# A nanobody against a STAS-like domain

The target was a STAS-like domain-containing protein from the Patescibacteria group; the sequence may represent just one domain of it.

Target sequence: MIIQMSKFNTVLNGRPTAREAFLRLQQIINGSVEKEDITLDFMNVEVLTPSYADELLRALEGKYGSDKIKIINTSQAVLATIQAVK

Starting nanobody: QVQLQESGGGLVQAGGSLRLSCAASGRTYSIVQIGWFRQAPGKEREFVAAVNWSRGSTYYADSVKGRFTISRDNAKNTVFLQMNSLKPEDTAVYYCAGSTWFFDPDLAEAYIYWGKGTQVTVSS

Predicted starting complex, target first:
Amino acid sequence: MIIQMSKFNTVLNGRPTAREAFLRLQQIINGSVEKEDITLDFMNVEVLTPSYADELLRALEGKYGSDKIKIINTSQAVLATIQAVK
Amino acid sequence: QVQLQESGGGLVQAGGSLRLSCAASGRTYSIVQIGWFRQAPGKEREFVAAVNWSRGSTYYADSVKGRFTISRDNAKNTVFLQMNSLKPEDTAVYYCAGSTWFFDPDLAEAYIYWGKGTQVTVSS
Repeated sequence: MIIQMSKFNTVLNGRPTAREAFLRLQQIINGSVEKEDITLDFMNVEVLTPSYADELLRALEGKYGSDKIKIINTSQAVLATIQAVK
Repeated sequence: QVQLQESGGGLVQAGGSLRLSCAASGRTYSIVQIGWFRQAPGKEREFVAAVNWSRGSTYYADSVKGRFTISRDNAKNTVFLQMNSLKPEDTAVYYCAGSTWFFDPDLAEAYIYWGKGTQVTVSS
């Protein structure tokens, strides 16, 4: 399944906002088949802060496994932020 | 934090086979995906193959499908590229690369750990 992150906001910042996004994502994911990848589409995301990325991606990794989390359409800045989480 | 070292390159006749190895050391548990890329002189670096570390899912460039096989030995932190039916156009420096998240397997920018490369030369 593909999740458009810009639908949450084009500026993704703050741990409380990331926790809200995680809860929303869990609702979306509940009906998916067990083997389906969770694709996070960052098209039109202008800003992703380290705090938001750390909170959201660690929660998704912990719940579903990092091998299920696919990341697409990042800017170079967003890509660098995501790589820094680990 | 992760070091990647390729080995197994060399000179081989067309139609021959080589097996490349990529040994990973350091913080290897953080790696999600290992890929092979190659670059011939005067050409852009191109994707060859990748494997997802935990699921074992494999990905291949169309130019190598059916001839190359990527595999991993988790116990030895090693990835292999078996190259069969080699052609002169396979001549290149082959690089092993590692990523800590699952990006598109052919997106070289997403791989943050790179080996120094190993030369493969296929003569006619």

The site spanned a target strand (Ile69 to Ile72), helical residues including Leu57, Asp67, Leu79 and Gln83, and loop residues such as Lys86. Numbering runs sequentially along each chain, without an antibody scheme. All structures and binding outcomes here were computed, not measured. Each design was made from the best so far, called the reference, and compared with it.

## CDR3 and its neighbouring loops

The first design put glutamine in place of Val32 and Arg55, isoleucine in place of Trp101 and asparagine in place of Glu109. Trp101 had nestled among the target's Leu57, Glu61, Ile71 and Ile82, and Arg55 against its Asp67; the other two had made only glancing contact. These mutations made the nanobody a far poorer predicted binder, with no reliable placement. Losing the large ring was a plausible cause, though not isolated.

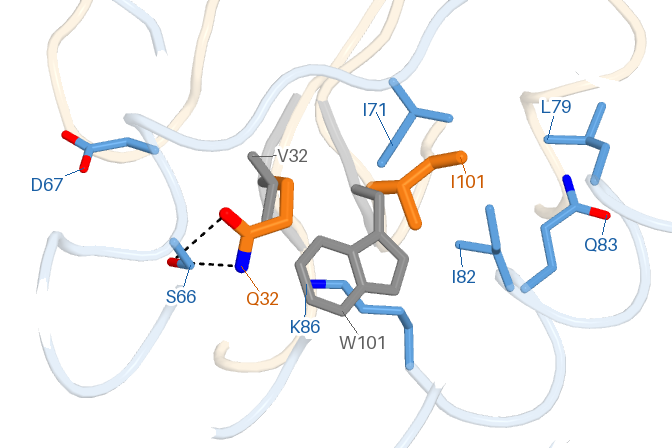
Isoleucine at 101 and glutamine at 32 near target Ser66, Ile71 and Ile82, with old side chains gray, new ones orange and target residues blue. Only one of the repeated predictions is pictured each time, with dashes for its possible hydrogen bonds; the discussion ignores those that don't recur across predictions.

Next came valine in place of Thr100, which lay against target Lys86 and hydrogen-bonded to it through the backbone. The modelled binder became less sticky. Valine kept both contacts and the binder's Val32 met target Ser66, but Trp101 lost its hydrogen bond to the target's Ile82 backbone, perhaps explaining the decline.

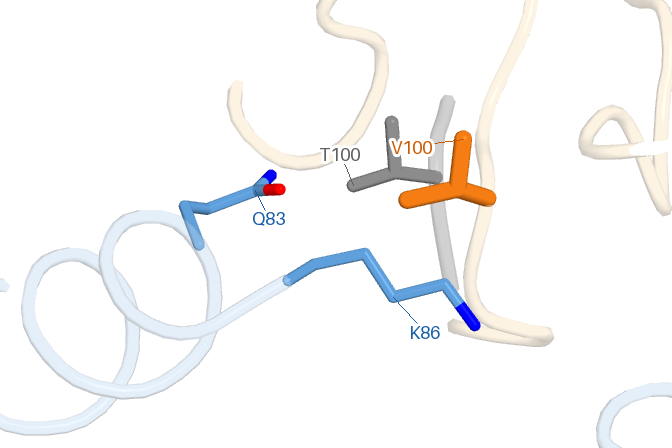
Valine at 100 beside target Gln83 and Lys86.

Glutamate in place of Asp104 altered a residue salt-bridged to target Lys70. It rendered the binder more potent at binding in the prediction, and this became the reference. The bridge gave way to packing on target Ile72 and a hydrogen bond to the Asn73 backbone, probably thanks to the extra methylene's reach.

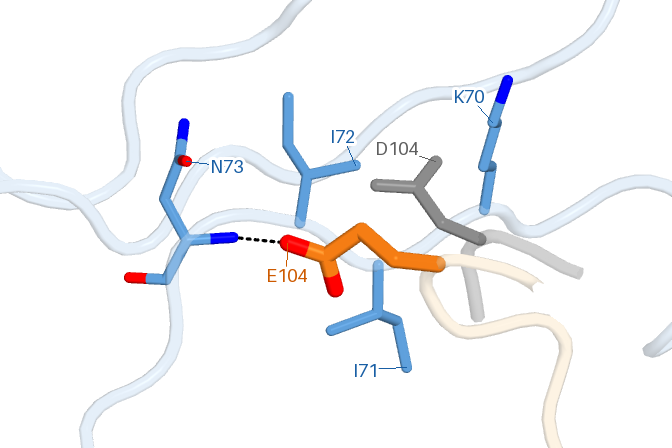
Glutamate at 104 along target Lys70 to Asn73.

Leucine in place of Val32, lysine in place of Arg55, histidine in place of Phe102 and isoleucine in place of Phe103 came together. On the target, Val32 had grazed Ser66, Arg55 now paired with Asp37, Phe102 lay on Lys70, and Phe103 covered Ile71, Leu79, Ile82 and Gln83. The variant was predicted to lose affinity. Lysine kept the salt bridge, and leucine and histidine added contacts, but isoleucine no longer reached target Ile82 or Gln83, and Glu104 lost its hydrogen bond. Thinner hydrophobic coverage may have contributed.

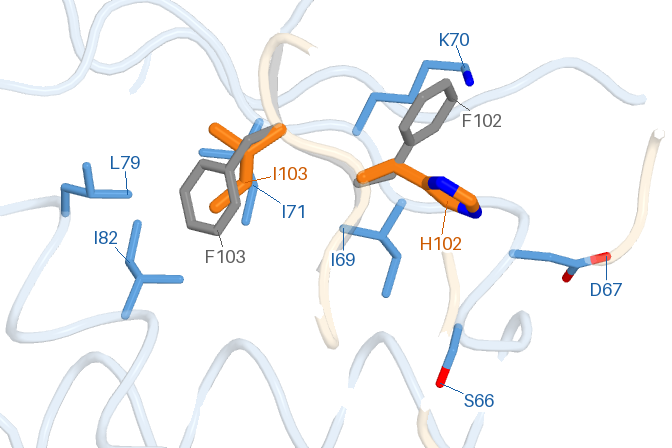
Histidine at 102 and isoleucine at 103 facing target Lys70, Ile71 and Leu79.

Another design carried glutamine in place of Glu104, the partner of target Ile72 and Asn73, and phenylalanine in place of Tyr111, which skimmed target Gln83. Its computed interaction was weaker than the reference's. Unchanged contacts offered no explanation; the missing charge or hydroxyl might have mattered.

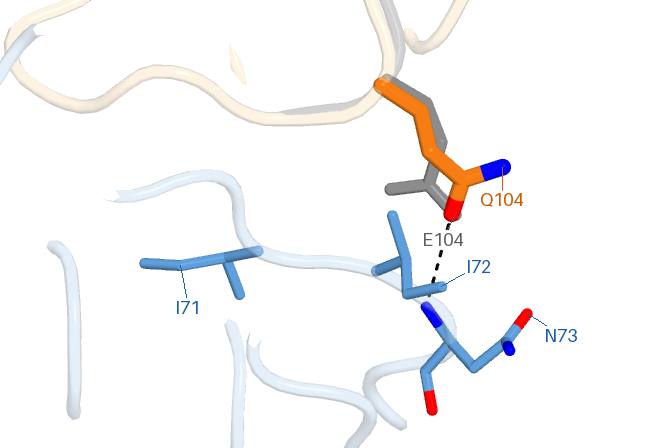
Glutamine at 104 beside target Ile72 and Asn73.

## Around the helix bearing Leu79 and Gln83

Glutamate in place of Ala110 changed a residue whose backbone hydrogen-bonded to target Gln83. Affinity was estimated to be far lower, and no dependable complex emerged. So close to the helix, a long charged side chain probably lacked room.

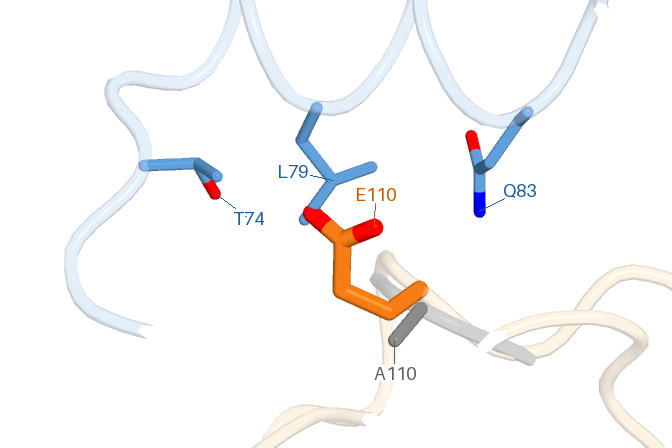
Glutamate at 110, laid onto the earlier design's pose, near target Leu79 and Gln83.

Tryptophan in place of Ala110, that same partner of Gln83, was paired with methionine in place of Leu107, which brushed target Leu79. Relative to the reference, this made a much poorer predicted binder, again without a settled position. Crowding at 110 was plausible, though methionine's part was unknown.

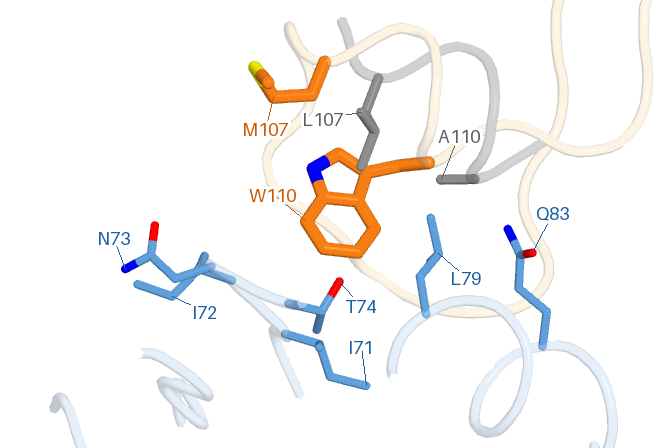
Tryptophan at 110 and methionine at 107 near target Leu79 and Gln83.

The next design had arginine in place of Ser54, lysine in place of Thr100, isoleucine in place of Leu107 and proline in place of Ala110. The old residues had touched the target's Asp67, Lys86, Leu79 and Gln83, respectively. The binder was rendered far less sticky in the model. Lysine added hydrogen bonds to the target backbone and proline packed on Leu79, but arginine only grazed Asp67 and isoleucine lost contact. The binder's Phe103 left target Ile82 and Gln83, and Glu104 lost its hydrogen bond, suggesting a shifted loop.

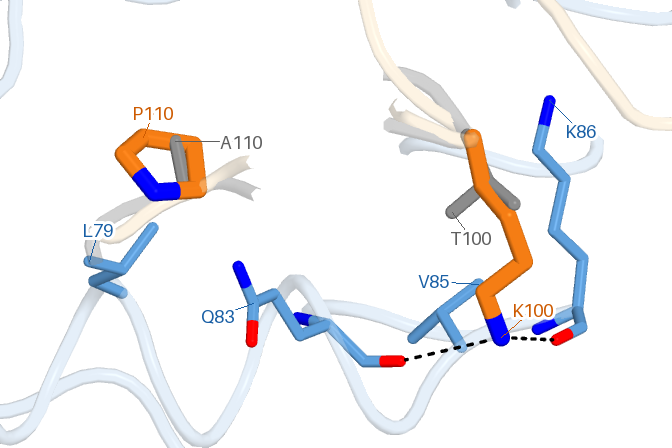
Lysine at 100 and proline at 110 beside target Leu79, Gln83 and Lys86.

Valine in place of Glu104 and asparagine in place of Ala110 altered the partners of target Ile72, Asn73 and Gln83. Predicted binding potency fell sharply, with no trustworthy pose. Valine could not offer glutamate's side-chain hydrogen bond, and asparagine added bulk at 110; either might have been responsible.

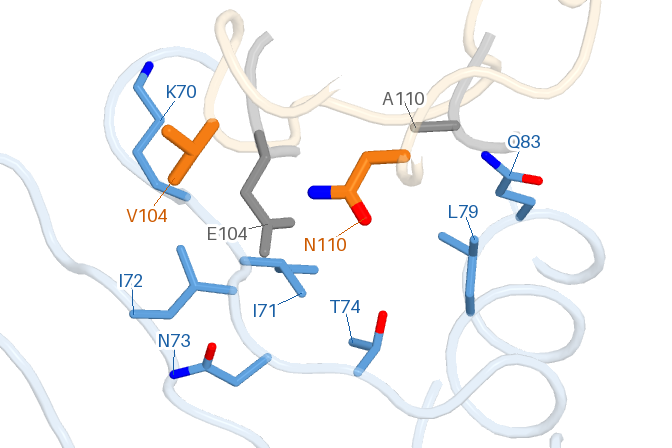
Valine at 104 and asparagine at 110 near target Ile72, Asn73 and Gln83.

## The strand edge and Asp67

Isoleucine in place of Val32 and Glu104 came with tyrosine in place of Phe102 and phenylalanine in place of Leu107. Phe102 and Glu104 had lined the target strand, while the others had barely reached the target. This variant was expected to lose much affinity and could not be placed reliably. Removing Glu104 was one suspect among four.

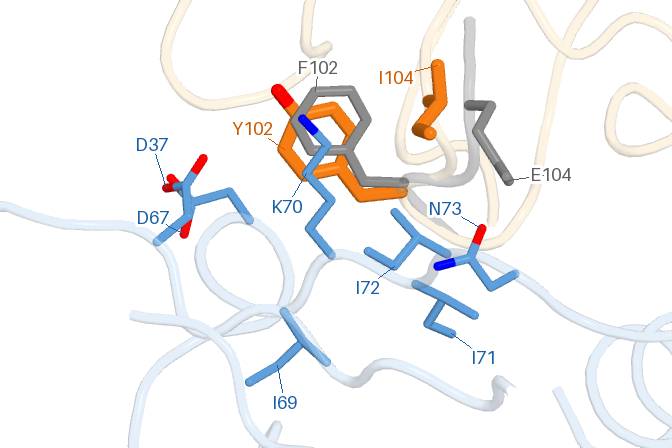
Tyrosine at 102 and isoleucine at 104 along target Ile69 to Asn73.

Arginine in place of Ser54, which hydrogen-bonded to target Asp67, was then combined with tyrosine in place of Phe102, which lay on target Lys70 and paired backbones with Ile71. The modelled interaction was stronger, and this became the reference. Arginine formed a salt bridge with Asp67, while tyrosine kept the old contacts and added target Ile69. Either could have helped. Both had appeared in poorer designs, so a combination's outcome need not describe each member.

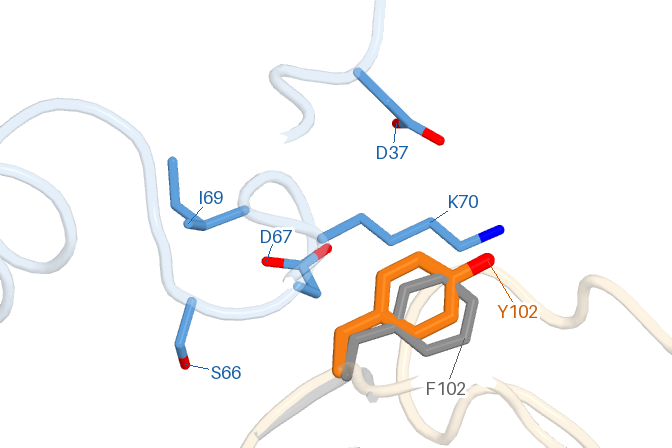
Tyrosine at 102 near target Asp37, Ile69 and Lys70.

## CDR3 against Gln83 and Lys86

Valine in place of Thr100, still backbone-bonded to target Lys86, was tried on this reference. Affinity was estimated to be far lower. Valine packed on Lys86 without the hydrogen bond, and the binder's Glu109 lost a backbone bond to target Gln83. Threonine's hydroxyl may have helped shape the loop in this setting.

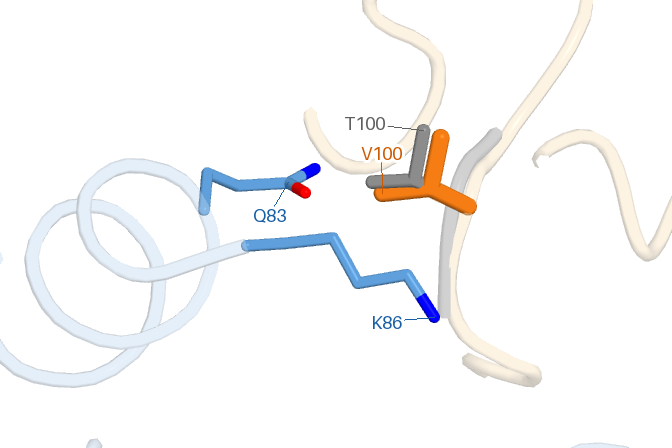
Valine at 100 near target Gln83 and Lys86.

Valine in place of Thr100 then joined leucine in place of Asn52, phenylalanine in place of Leu107 and glycine in place of Ala110. On the target, Thr100 had bonded to Lys86, Asn52 had grazed Asp67, Leu107 had packed on Leu79 and Ala110 had bonded to Gln83. Together they made a better predicted binder, the new reference.

All four kept those contacts. Elsewhere, Val32 met target Ser66, Arg55 hydrogen-bonded to the target's Asp67 backbone and Tyr102 to its Asp37, although Phe103, Glu104 and Glu109 each lost a contact. Since valine alone had twice lowered predicted affinity, its companions perhaps let the loop settle differently, but none could be credited individually.

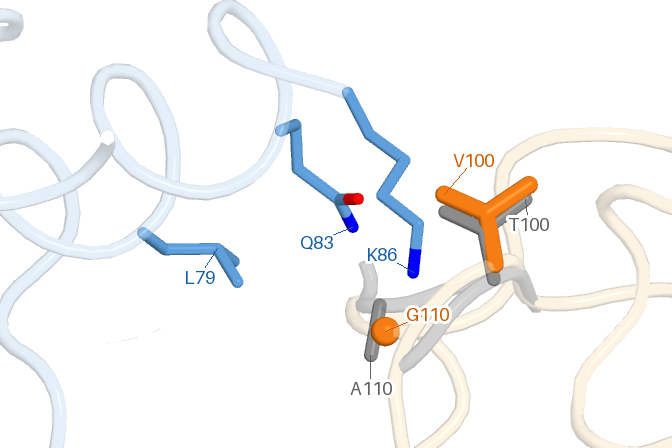
Valine at 100 and glycine at 110 beside target Leu79, Gln83 and Lys86.

Leucine in place of Ile112, which rested on target Gln83, left the modelled binder about as sticky as before, and the reference stayed. Leucine packed there too, and despite minor contact changes elsewhere, either isomer seemed to suit.

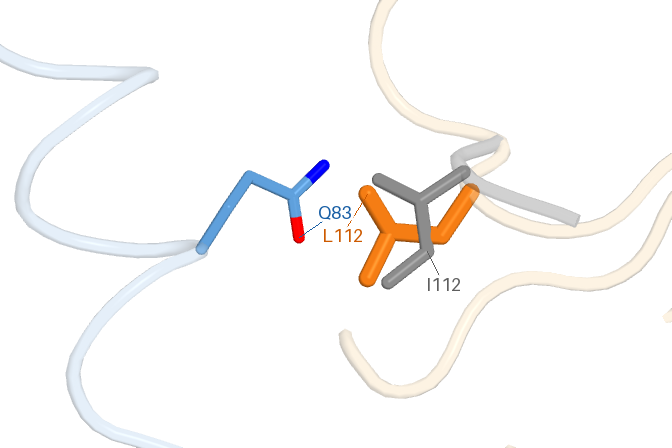
Leucine at 112 against target Gln83.

## The CDR3 aromatics and Arg55

Serine in place of Tyr102 removed a ring that covered target Asp67 through Lys70 and hydrogen-bonded to Asp37. The binder became far less potent at binding in the prediction. At this position only the backbone pairing with target Ile71 survived, suggesting that the side chain's coverage mattered greatly.

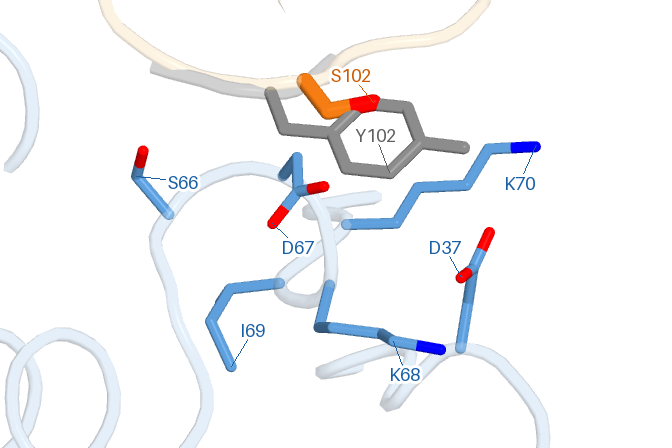
Serine at 102 facing target Asp37 and Asp67 to Lys70.

Tryptophan in place of Phe103, which packed on target Ile71, Leu79 and Gln83, came with glycine in place of Glu109, which skimmed the latter two. The variant was predicted to lose substantial affinity. Yet tryptophan added target Thr74 and Ile82, and glycine gained a backbone bond to Gln83. The contacts did not explain the loss; ring strain or a looser loop might.

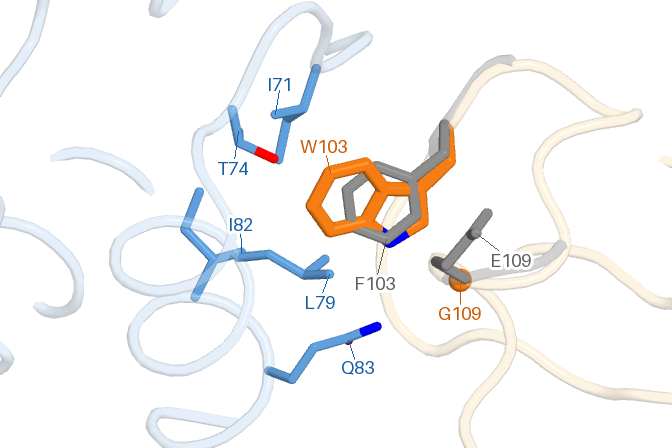
Tryptophan at 103 and glycine at 109 near target Ile71, Leu79 and Gln83.

Histidine in place of Arg55 changed a residue salt-bridged to target Asp37 and bonded to the Asp67 backbone, close to the like-charged Lys68. The computed interaction was far weaker, with no credible pose. Shorter and mostly neutral, histidine probably could not serve both aspartates.

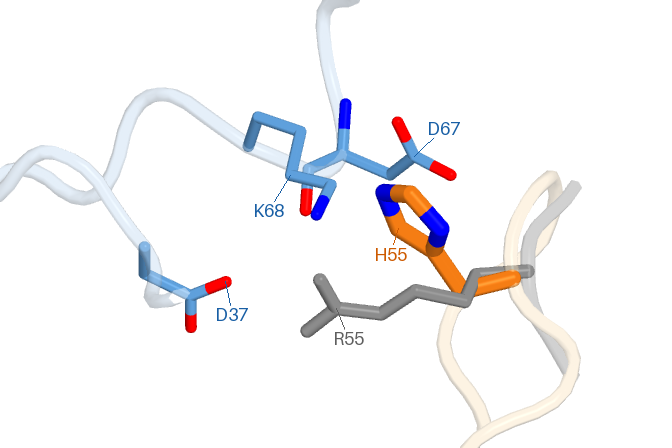
Histidine at 55, laid onto the earlier design's pose, near target Asp37, Asp67 and Lys68.

Alanine in place of Val32, which packed on target Ser66, accompanied tyrosine in place of Phe103, which sat on target Ile71, Leu79 and Gln83. Affinity was estimated to be far below the reference's. Tyrosine kept the ring contacts, but alanine lost touch, and the binder's Tyr102 lost its bond to target Asp37. Weaker support from CDR1, or a hydroxyl in greasy surroundings, could have contributed.

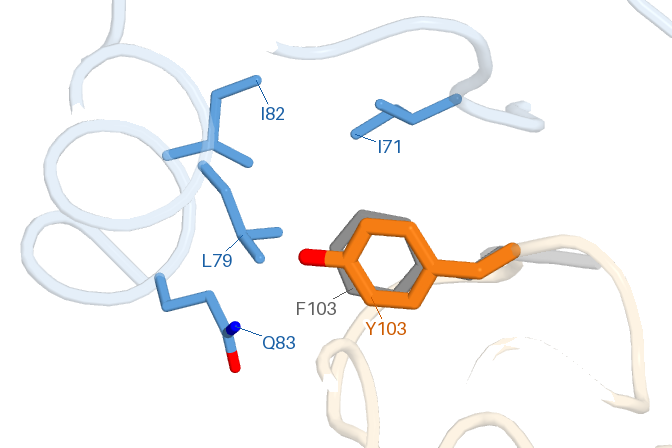
Tyrosine at 103 among target Ile71, Leu79, Ile82 and Gln83.

## The whole interface

The best design carried Leu52, Arg54, Val100, Tyr102, Glu104, Phe107 and Gly110. It was predicted to bind far better than the start, with a confidently modelled interface.

Final sequence: QVQLQESGGGLVQAGGSLRLSCAASGRTYSIVQIGWFRQAPGKEREFVAAVLWRRGSTYYADSVKGRFTISRDNAKNTVFLQMNSLKPEDTAVYYCAGSVWYFEPDFAEGYIYWGKGTQVTVSS

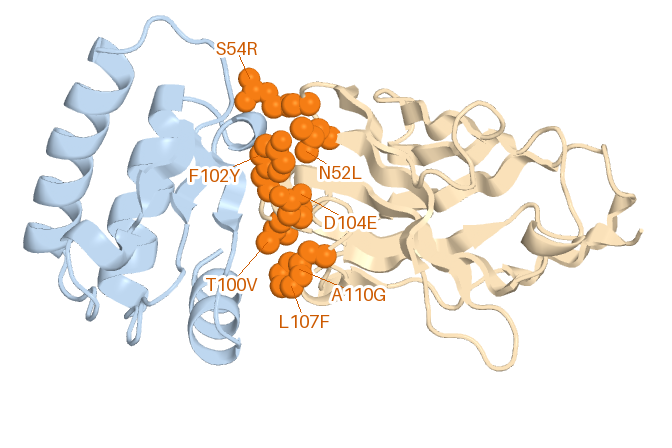
The final complex, with the target pale blue, the binder pale orange and side chains that differ from the start as orange spheres.

The predictions favored an aromatic CDR3 core: Trp101 among the target's Leu57, Ile71 and Ile82, Tyr102 along its strand with backbone pairing to Ile71, and Phe103 on its Ile71 and Leu79. They also favored two long charged side chains: Arg55 reaching target Asp37 and Asp67, and Glu104, which finally lay on target Ile72 and salt-bridged Lys70. Position 110 suited glycine or alanine, its backbone meeting target Gln83, while 112 accepted isoleucine or leucine.

The models argued against bulk at 110, serine at 102, histidine at 55 and valine at 100 introduced alone. Every design replacing Trp101, Phe103 or Glu104 also had lower predicted affinity, though always alongside other mutations.